# Fitting a minibinder to a STAS/SEC14 domain protein

The starting design is an 86-residue minibinder that lays its third helix across a STAS/SEC14 domain-containing protein from Xanthocytophaga, with support from its first helix.

Target sequence: MKEIAKTPQYEIAIDETKNRVYLKVLGYWRNAESVANYISDWRKTLALLKPNFTLLTDLTTMLTHPAEVLGIHKQAQELLTENGLRHTAEVAPKDFVTAFQLSKVAKSSQMPVRQFPTVAEAEAFLDTLI

Starting design: SQEETYLRLKNYLIGLTPEVINLIPEGPGDPTDKEKRIVELLIKAIKIFIKAGRNITEEIFMEIMKILMEIMALISEVRLEIAEAQ

In silico complex, binder last:
């Protein structure tokens, strides 16, 4: 497991043997400045991944995000989709309102995503795609 | 289900109410504009929820969720402002 980024707002790590990236989104992102390196950290991450990589996204401790920041999430989703993303397994936010906010963003995205109640189940699903 | 949706909203509003009250300081002075807005929005959401009763249509659900998203954003901003003042 190789750590690419670890900030108060997000964590990105890669397992090169599985061709898999792990994202953890933490809490409330106040504005675009608070996550100024997010897209550049994704570009660094993509440079280390092969085509048809998988993504595990842990959103369990995520809270609602302002509209300004939702655009950054959409930009990242588009970047991943355009650069060889095969499938995402997502662990939904525990906060009901945050999960609802995200369902509206995911509806506008064409990224292949499945939701799971736990990280272990999300990992097991992605392992079936090898 | 419609009953599952009703219980989830009820429990969310029950849990949110003390969080809102605990944001208001016990010291001297009036609540801030953001704190007043949070309270006004919570009251609005509760009134809509009670008026609907167990008949929560998709339109009513969407209206309540939109209000809750605004409340959560304001609570997050107030908490950041408190932390910055420390």
């Amino acid at each position: 497991m190789k750590e690419i980024a670890k900030t108060p707002q997000y964590e990105i790590a890669i397992d090169e043997t599985k061709n898999r990236v792990y994202l953890k989104v933490l809490g409330y992102w106040r504005n675009a400045e608070s996550v100024a390196n997010y897209i550049s950290d994704w570009r660094k991450t993509l440079a280390l991944l092969k085509p048809n990589f998988t993504l595990l996204t842990d959103l369990t401790t995520m809270l609602t995000h302002p509209a300004e920041v939702l655009g950054i999430h959409k930009q990242a989703q588009e970047l991943l989709t355009e650069n060889g993303l095969r499938h995402t397994a997502e662990v939904a936010p525990k906060d009901f309102v945050t999960a609802f906010q995200l369902s509206k963003v995911a509806k506008s995205s064409q990224m292949p995503v499945r939701q799971f109640p736990t990280v272990a189940e999300a990992e097991a699903f992605l392992d079936t795609l090898i | 289900s419609q009953e599952e949706t009703y219980l989830r909203l009820k429990n969310y509003l029950i849990g949110l109410t003390p969080e809102v009250i605990n944001l208001i300081p016990e010291g001297p002075g009036d609540p801030t504009d953001k704190e007043k807005r949070i309270v006004e929005l919570l009251i609005k959401a509760i009134k809509i929820f009670i008026k609907a009763g167990r008949n929560i249509t998709e339109e009513i659900f969407m209206e309540i969720m939109k209000i809750l998203m605004e409340i959560m954003a304001l609570i997050s901003e107030v908490r950041l402002e408190i932390a910055e003042a420390q």

At one end of the interface, binder F61, M62, M65, L68 and M69 on helix 3 cover a helical patch made of target F96, V97, F100 and Q101. Binder R8 and Y12 join them from helix 1, with Y12 hydrogen bonding to target D95. Further along helix 3, binder M72 meets target T64, while binder S76, E77, L80 and E84 face the target loop carrying Y28 and R30.

All structures and binding outcomes here come from computation, not experiment. Each trial mutates the working design, meaning the best binder so far.

## Both ends of the interface

Q: What does E77N, on helix 3, do to the starting design?

A: It is predicted to bind better and becomes the working design. Like the glutamate, N77 packs against target Y28 and hydrogen bonds to it, but the salt bridge to target R30 is gone. Binder A73 gains contact with target P66, while binder L80 leaves Y28. The shorter, neutral side chain may let the helix settle more comfortably against these loops.

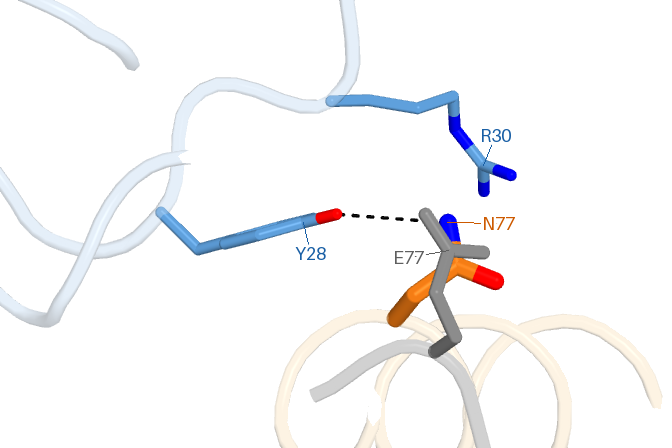
E77N is shown with the old side chain in gray, the new one in orange, and target Y28 and R30 in blue. In every panel, a dashed line is a polar contact in that particular model; the text counts only contacts that most of the models share.

Q: How does R8F, on helix 1, fare?

A: This mutation is computed to be unfavorable. Both side chains touch target F96, but with F8 present, binder Y12 and F61 lose their contacts with it. The new ring may displace its neighbors, a cost that added contacts from binder A73 to target T64 and binder E81 to target R30 apparently do not repay.

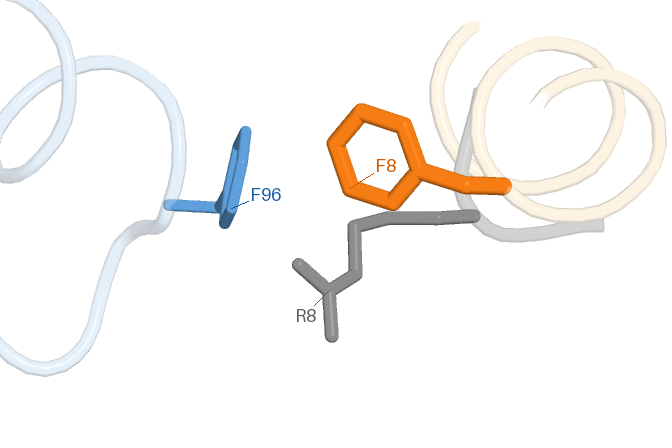
R8F is shown beside target F96.

Q: What follows from E81L, near the end of helix 3?

A: The variant is far inferior by the score. Glutamate and leucine each only graze target R30, and binder L80 regains contact with target Y28. These contacts do not explain so large a drop.

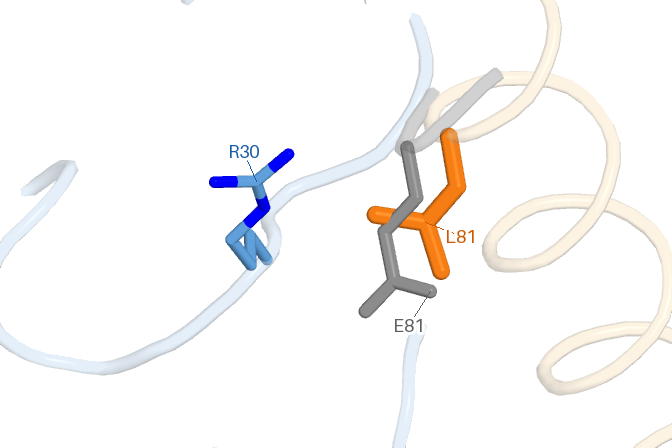
E81L is shown beside target R30.

## The middle of helix 3

Q: What is the effect of S76N?

A: It is computed to be favorable and joins E77N in the working design. Serine rests only against target Y28. Asparagine keeps that contact, reaches target L63 and hydrogen bonds to the backbone of target T64, while binder L80 returns to Y28. The longer amide seems suited to spanning the two loops and satisfying an exposed backbone group.

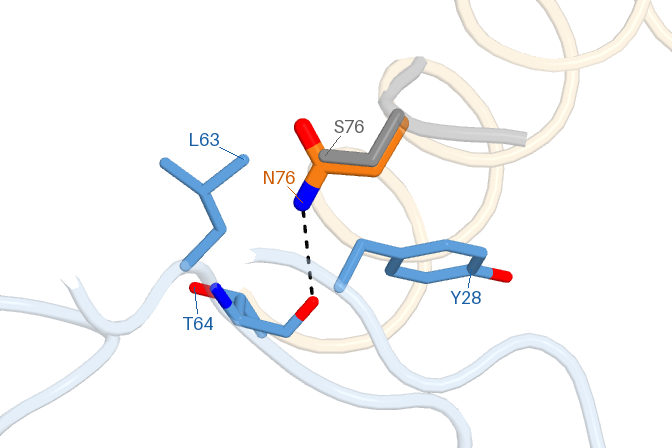
S76N is shown with target Y28, L63 and T64.

Q: How does M69Y compare with the working design?

A: It is predicted to bind worse. Methionine lies against target V97, F100 and Q101. Tyrosine keeps only Q101 and turns toward target T64, H65, A67, L70 and T98, hydrogen bonding to the H65 backbone. Binder A73 loses its contact with target P66 and a backbone hydrogen bond to target Y28, although binder N77 gains a bond to Y28. The bulky ring may shift the helix, so touching more residues need not mean a better fit.

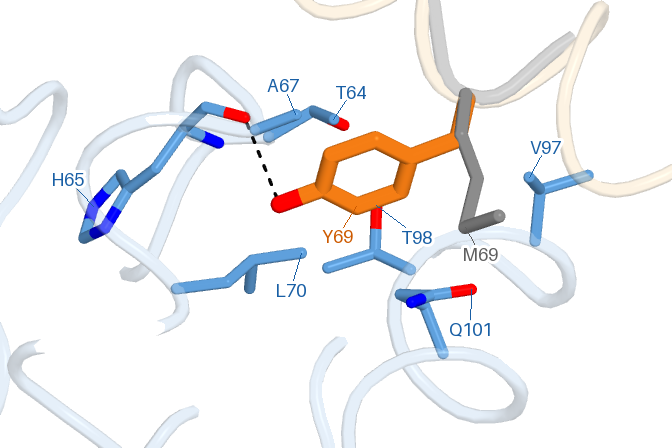
M69Y is shown among target T64, H65, A67, L70, V97, T98 and Q101.

## Helix 1 and the tip of helix 3

Q: What happens with R8I+Y12W, both on helix 1?

A: The pair is computed to be strongly unfavorable. I8 touches target F96 as arginine does. W12 stays against target D95 and V97 but lacks tyrosine's hydrogen bond to D95 and its contact with F96. Losing the hydroxyl is a plausible cost, though this trial does not separate the mutations.

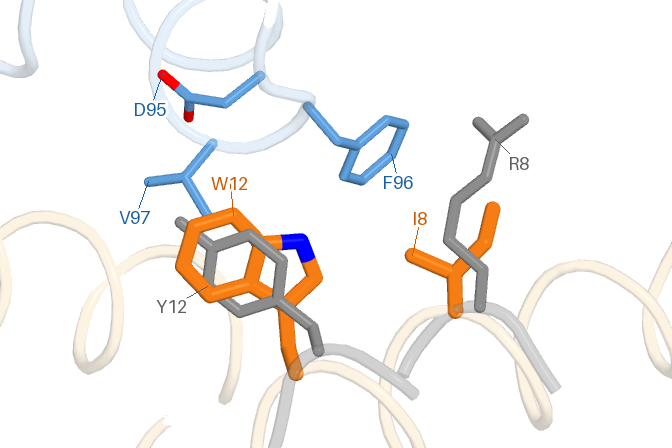
R8I+Y12W is shown with target D95, F96 and V97.

Q: And E84R, at the tip of helix 3?

A: By the score, it is inferior. A salt bridge with target R30 gives way to two positive charges close together. Repulsion is the likely cause, even though binder E81 now pairs with R30.

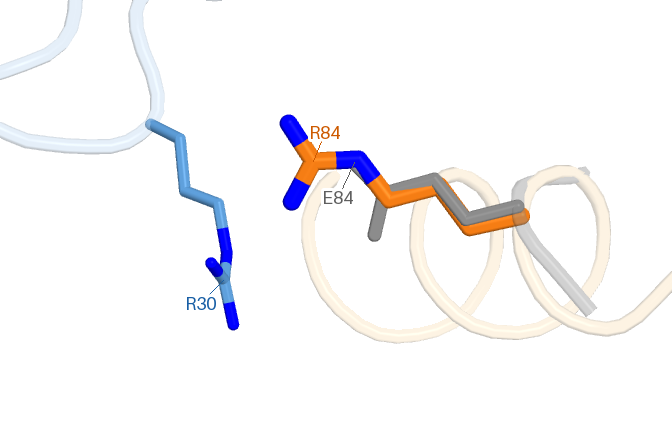
E84R is shown beside target R30.

## Between the target helix and its loops

Q: What does M69Q+L80V, on helix 3, do?

A: The variant is predicted to bind much worse. Q69 keeps contact with target V97 and Q101 and adds a hydrogen bond to Q101, but leaves target F100. The shorter V80 hardly reaches target Y28 and R30, both of which leucine lies against. Thinner packing at either site could be responsible.

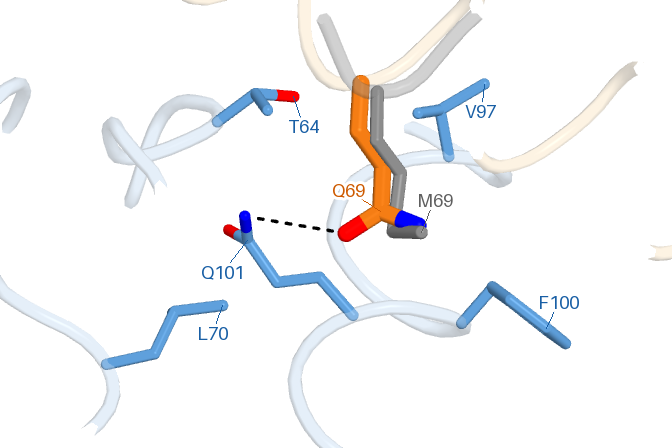
M69Q is shown with target T64, L70, V97, F100 and Q101.

Q: How does M72R, midway along helix 3, turn out?

A: It is far inferior by the score. Arginine retains methionine's contact with target T64 and adds packing on target V97 and a salt bridge to target D95. Binder A73, however, loses its backbone hydrogen bond to target Y28. The site may be too confined for a larger, charged side chain, even with a partner charge nearby.

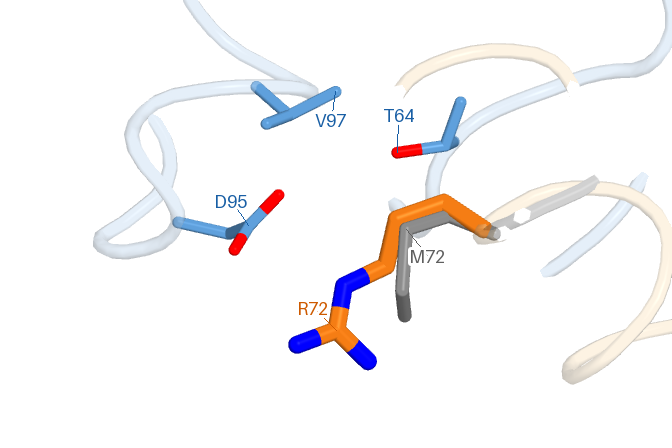
M72R is shown with target T64, D95 and V97.

Q: What about M72F at the same position?

A: This too is computed to be strongly unfavorable. Phenylalanine still meets target T64, but binder Y12 no longer packs against target D95. Together, the two substitutions suggest that the space suits a slim, flexible, uncharged side chain.

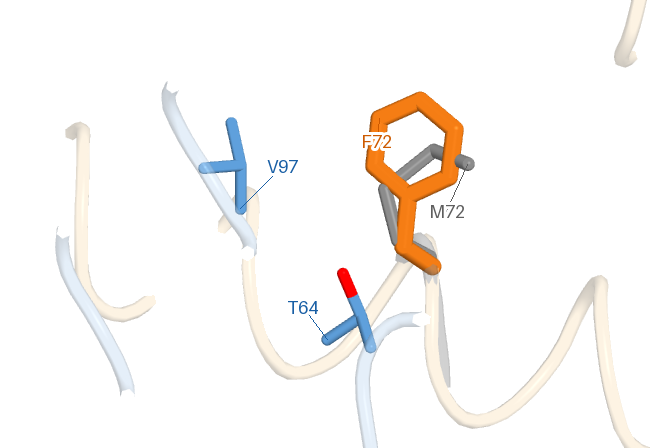
M72F is shown with target T64 and V97.

Q: What comes of R8I+A73V, on helices 1 and 3?

A: The pair is superior by the score, and both mutations enter the working design. I8 preserves the contact with target F96. V73 stays against target P66 but lacks alanine's backbone hydrogen bond to target Y28. Binder N77 gains a hydrogen bond to Y28, and binder M62 loses contact with target K104.

Valine may fit the proline ring more snugly, but neither mutation is tested alone. Since R8I is tolerated here, Y12W looks the likelier source of the earlier drop.

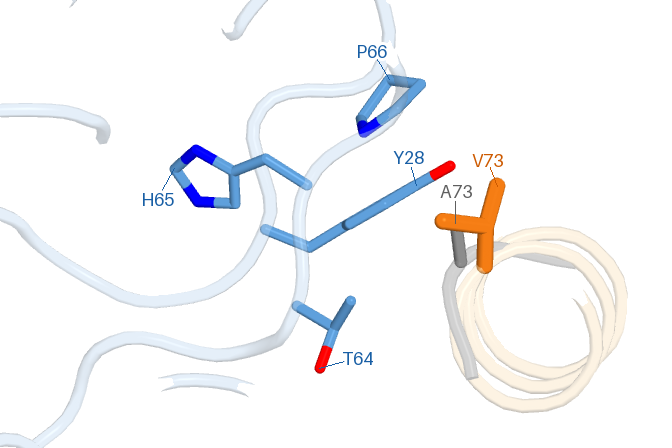
A73V is shown with target Y28, T64, H65 and P66.

## The hydrophobic patch

Q: How does I8A+L68I, also on helices 1 and 3, fare?

A: It is predicted to bind worse. A8 still touches target F96 and I68 still touches target V97, but binder M69 loses V97. Either less bulk at position 8 or branching near the backbone at position 68 might loosen the packing.

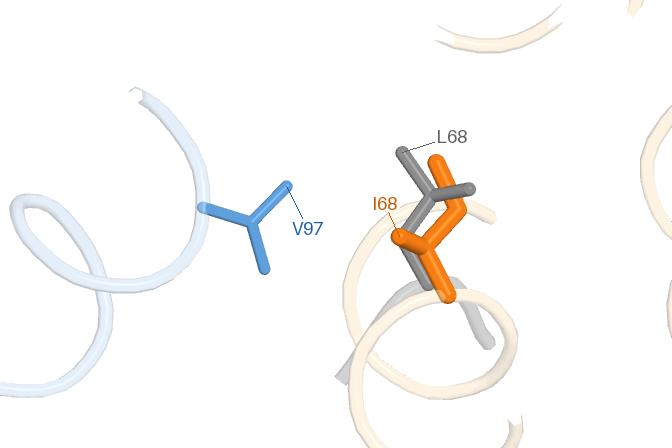
L68I is shown beside target V97.

Q: What does F61Y, early in helix 3, change?

A: The mutation is computed to be unfavorable. Both rings sit against target F96 and F100, so the contacts show no clear cause. A polar hydroxyl may be costly in this nonpolar setting.

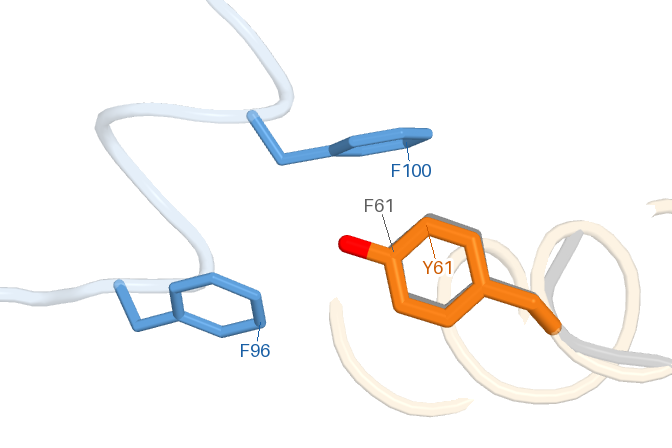
F61Y is shown with target F96 and F100.

Q: Where does M69E, on helix 3, leave the design?

A: The score is about the same, and the working design keeps methionine. Glutamate gives up target V97 and F100, stays against target Q101, and gains a hydrogen bond to Q101 and a salt bridge to target K104. These polar interactions appear to balance the lost packing at the rim of the patch.

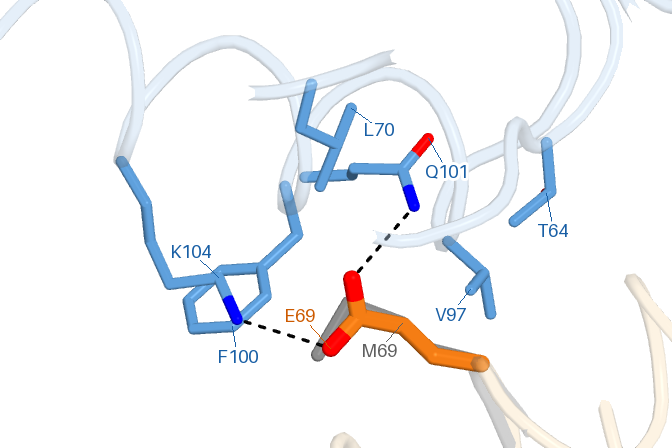
M69E is shown with target T64, L70, V97, F100, Q101 and K104.

## Along the face of helix 3

Q: What is the result of V73Y?

A: The variant is predicted to bind far worse. Tyrosine keeps valine's contact with target P66, and the backbone hydrogen bond to target Y28 returns. The contacts do not account for the drop, but since alanine and valine are both accommodated, the ring may simply be too large.

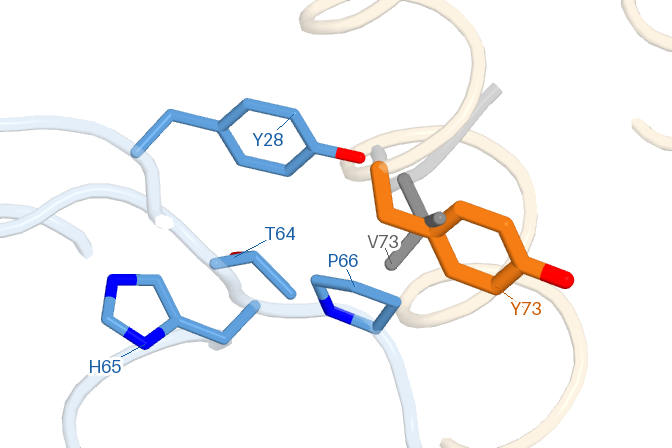
V73Y is shown with target Y28, T64, H65 and P66.

Q: How does F61D+E81R compare?

A: It is far inferior by the score, and the binder cannot be placed reliably, so its new contacts are unknown. In the working design, F61 lies against target F96 and F100, and E81 just brushes target R30. Aspartate would put a charge by two aromatic rings, and arginine a like charge near R30. Either could contribute.

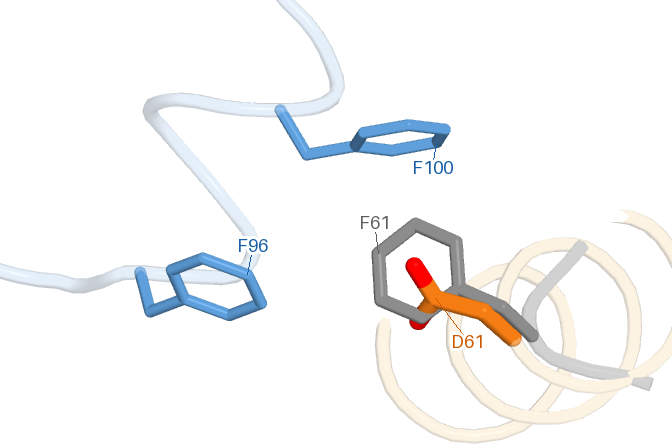
F61D is shown with target F96 and F100, with the variant laid onto the earlier design's pose.

Q: What does L80Q do?

A: It is computed to be unfavorable. Glutamine keeps leucine's packing against target R30 and adds a hydrogen bond to it. That bond may be worth less than leucine's nonpolar surface against the arginine side chain.

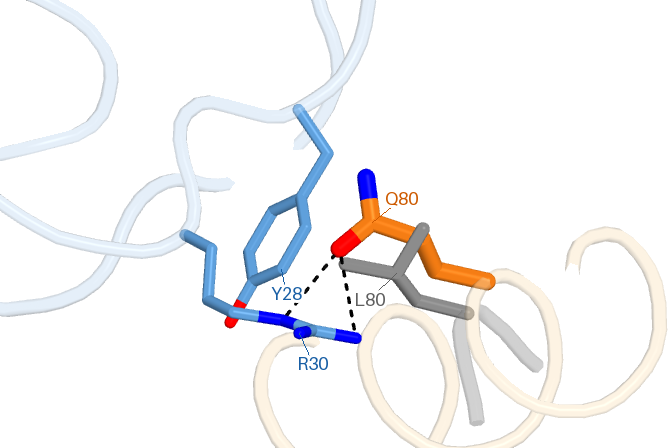
L80Q is shown with target Y28 and R30.

## The whole interface

The best design carries R8I+A73V+S76N+E77N. It is predicted to bind far better than the start, and its interface is modelled with confidence.

Final design: SQEETYLILKNYLIGLTPEVINLIPEGPGDPTDKEKRIVELLIKAIKIFIKAGRNITEEIFMEIMKILMEIMVLINNVRLEIAEAQ

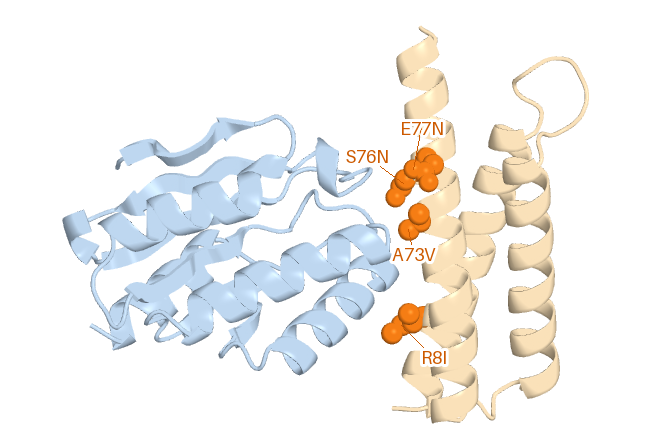
The final complex is shown with the target in pale blue, the binder in pale orange, and the side chains that differ from the start as orange spheres.

The predictions favor a nonpolar surface over target F96, V97 and F100, supplied by binder I8, F61, M62, M65, L68 and M69, with binder Y12 adding a hydrogen bond to target D95. Binder position 69 also accepts glutamate, which can reach target Q101 and K104.

Along the target loops, they favor a binder with slim methionine at 72 and a small side chain such as valine at 73, against target P66. Asparagines at 76 and 77 hydrogen bond to the target's T64 backbone and Y28, while leucine at 80 and glutamate at 84 meet target R30. Glutamate at 81 is also preferred, for unclear reasons.

They disfavor aromatic rings at binder positions 8, 69, 72 and 73, added polarity at 61 or 80, and arginine at 72 or 84. On this target, a new hydrogen bond or salt bridge is not enough by itself to improve predicted binding, and the size and chemistry of the side chain appear to matter at least as much.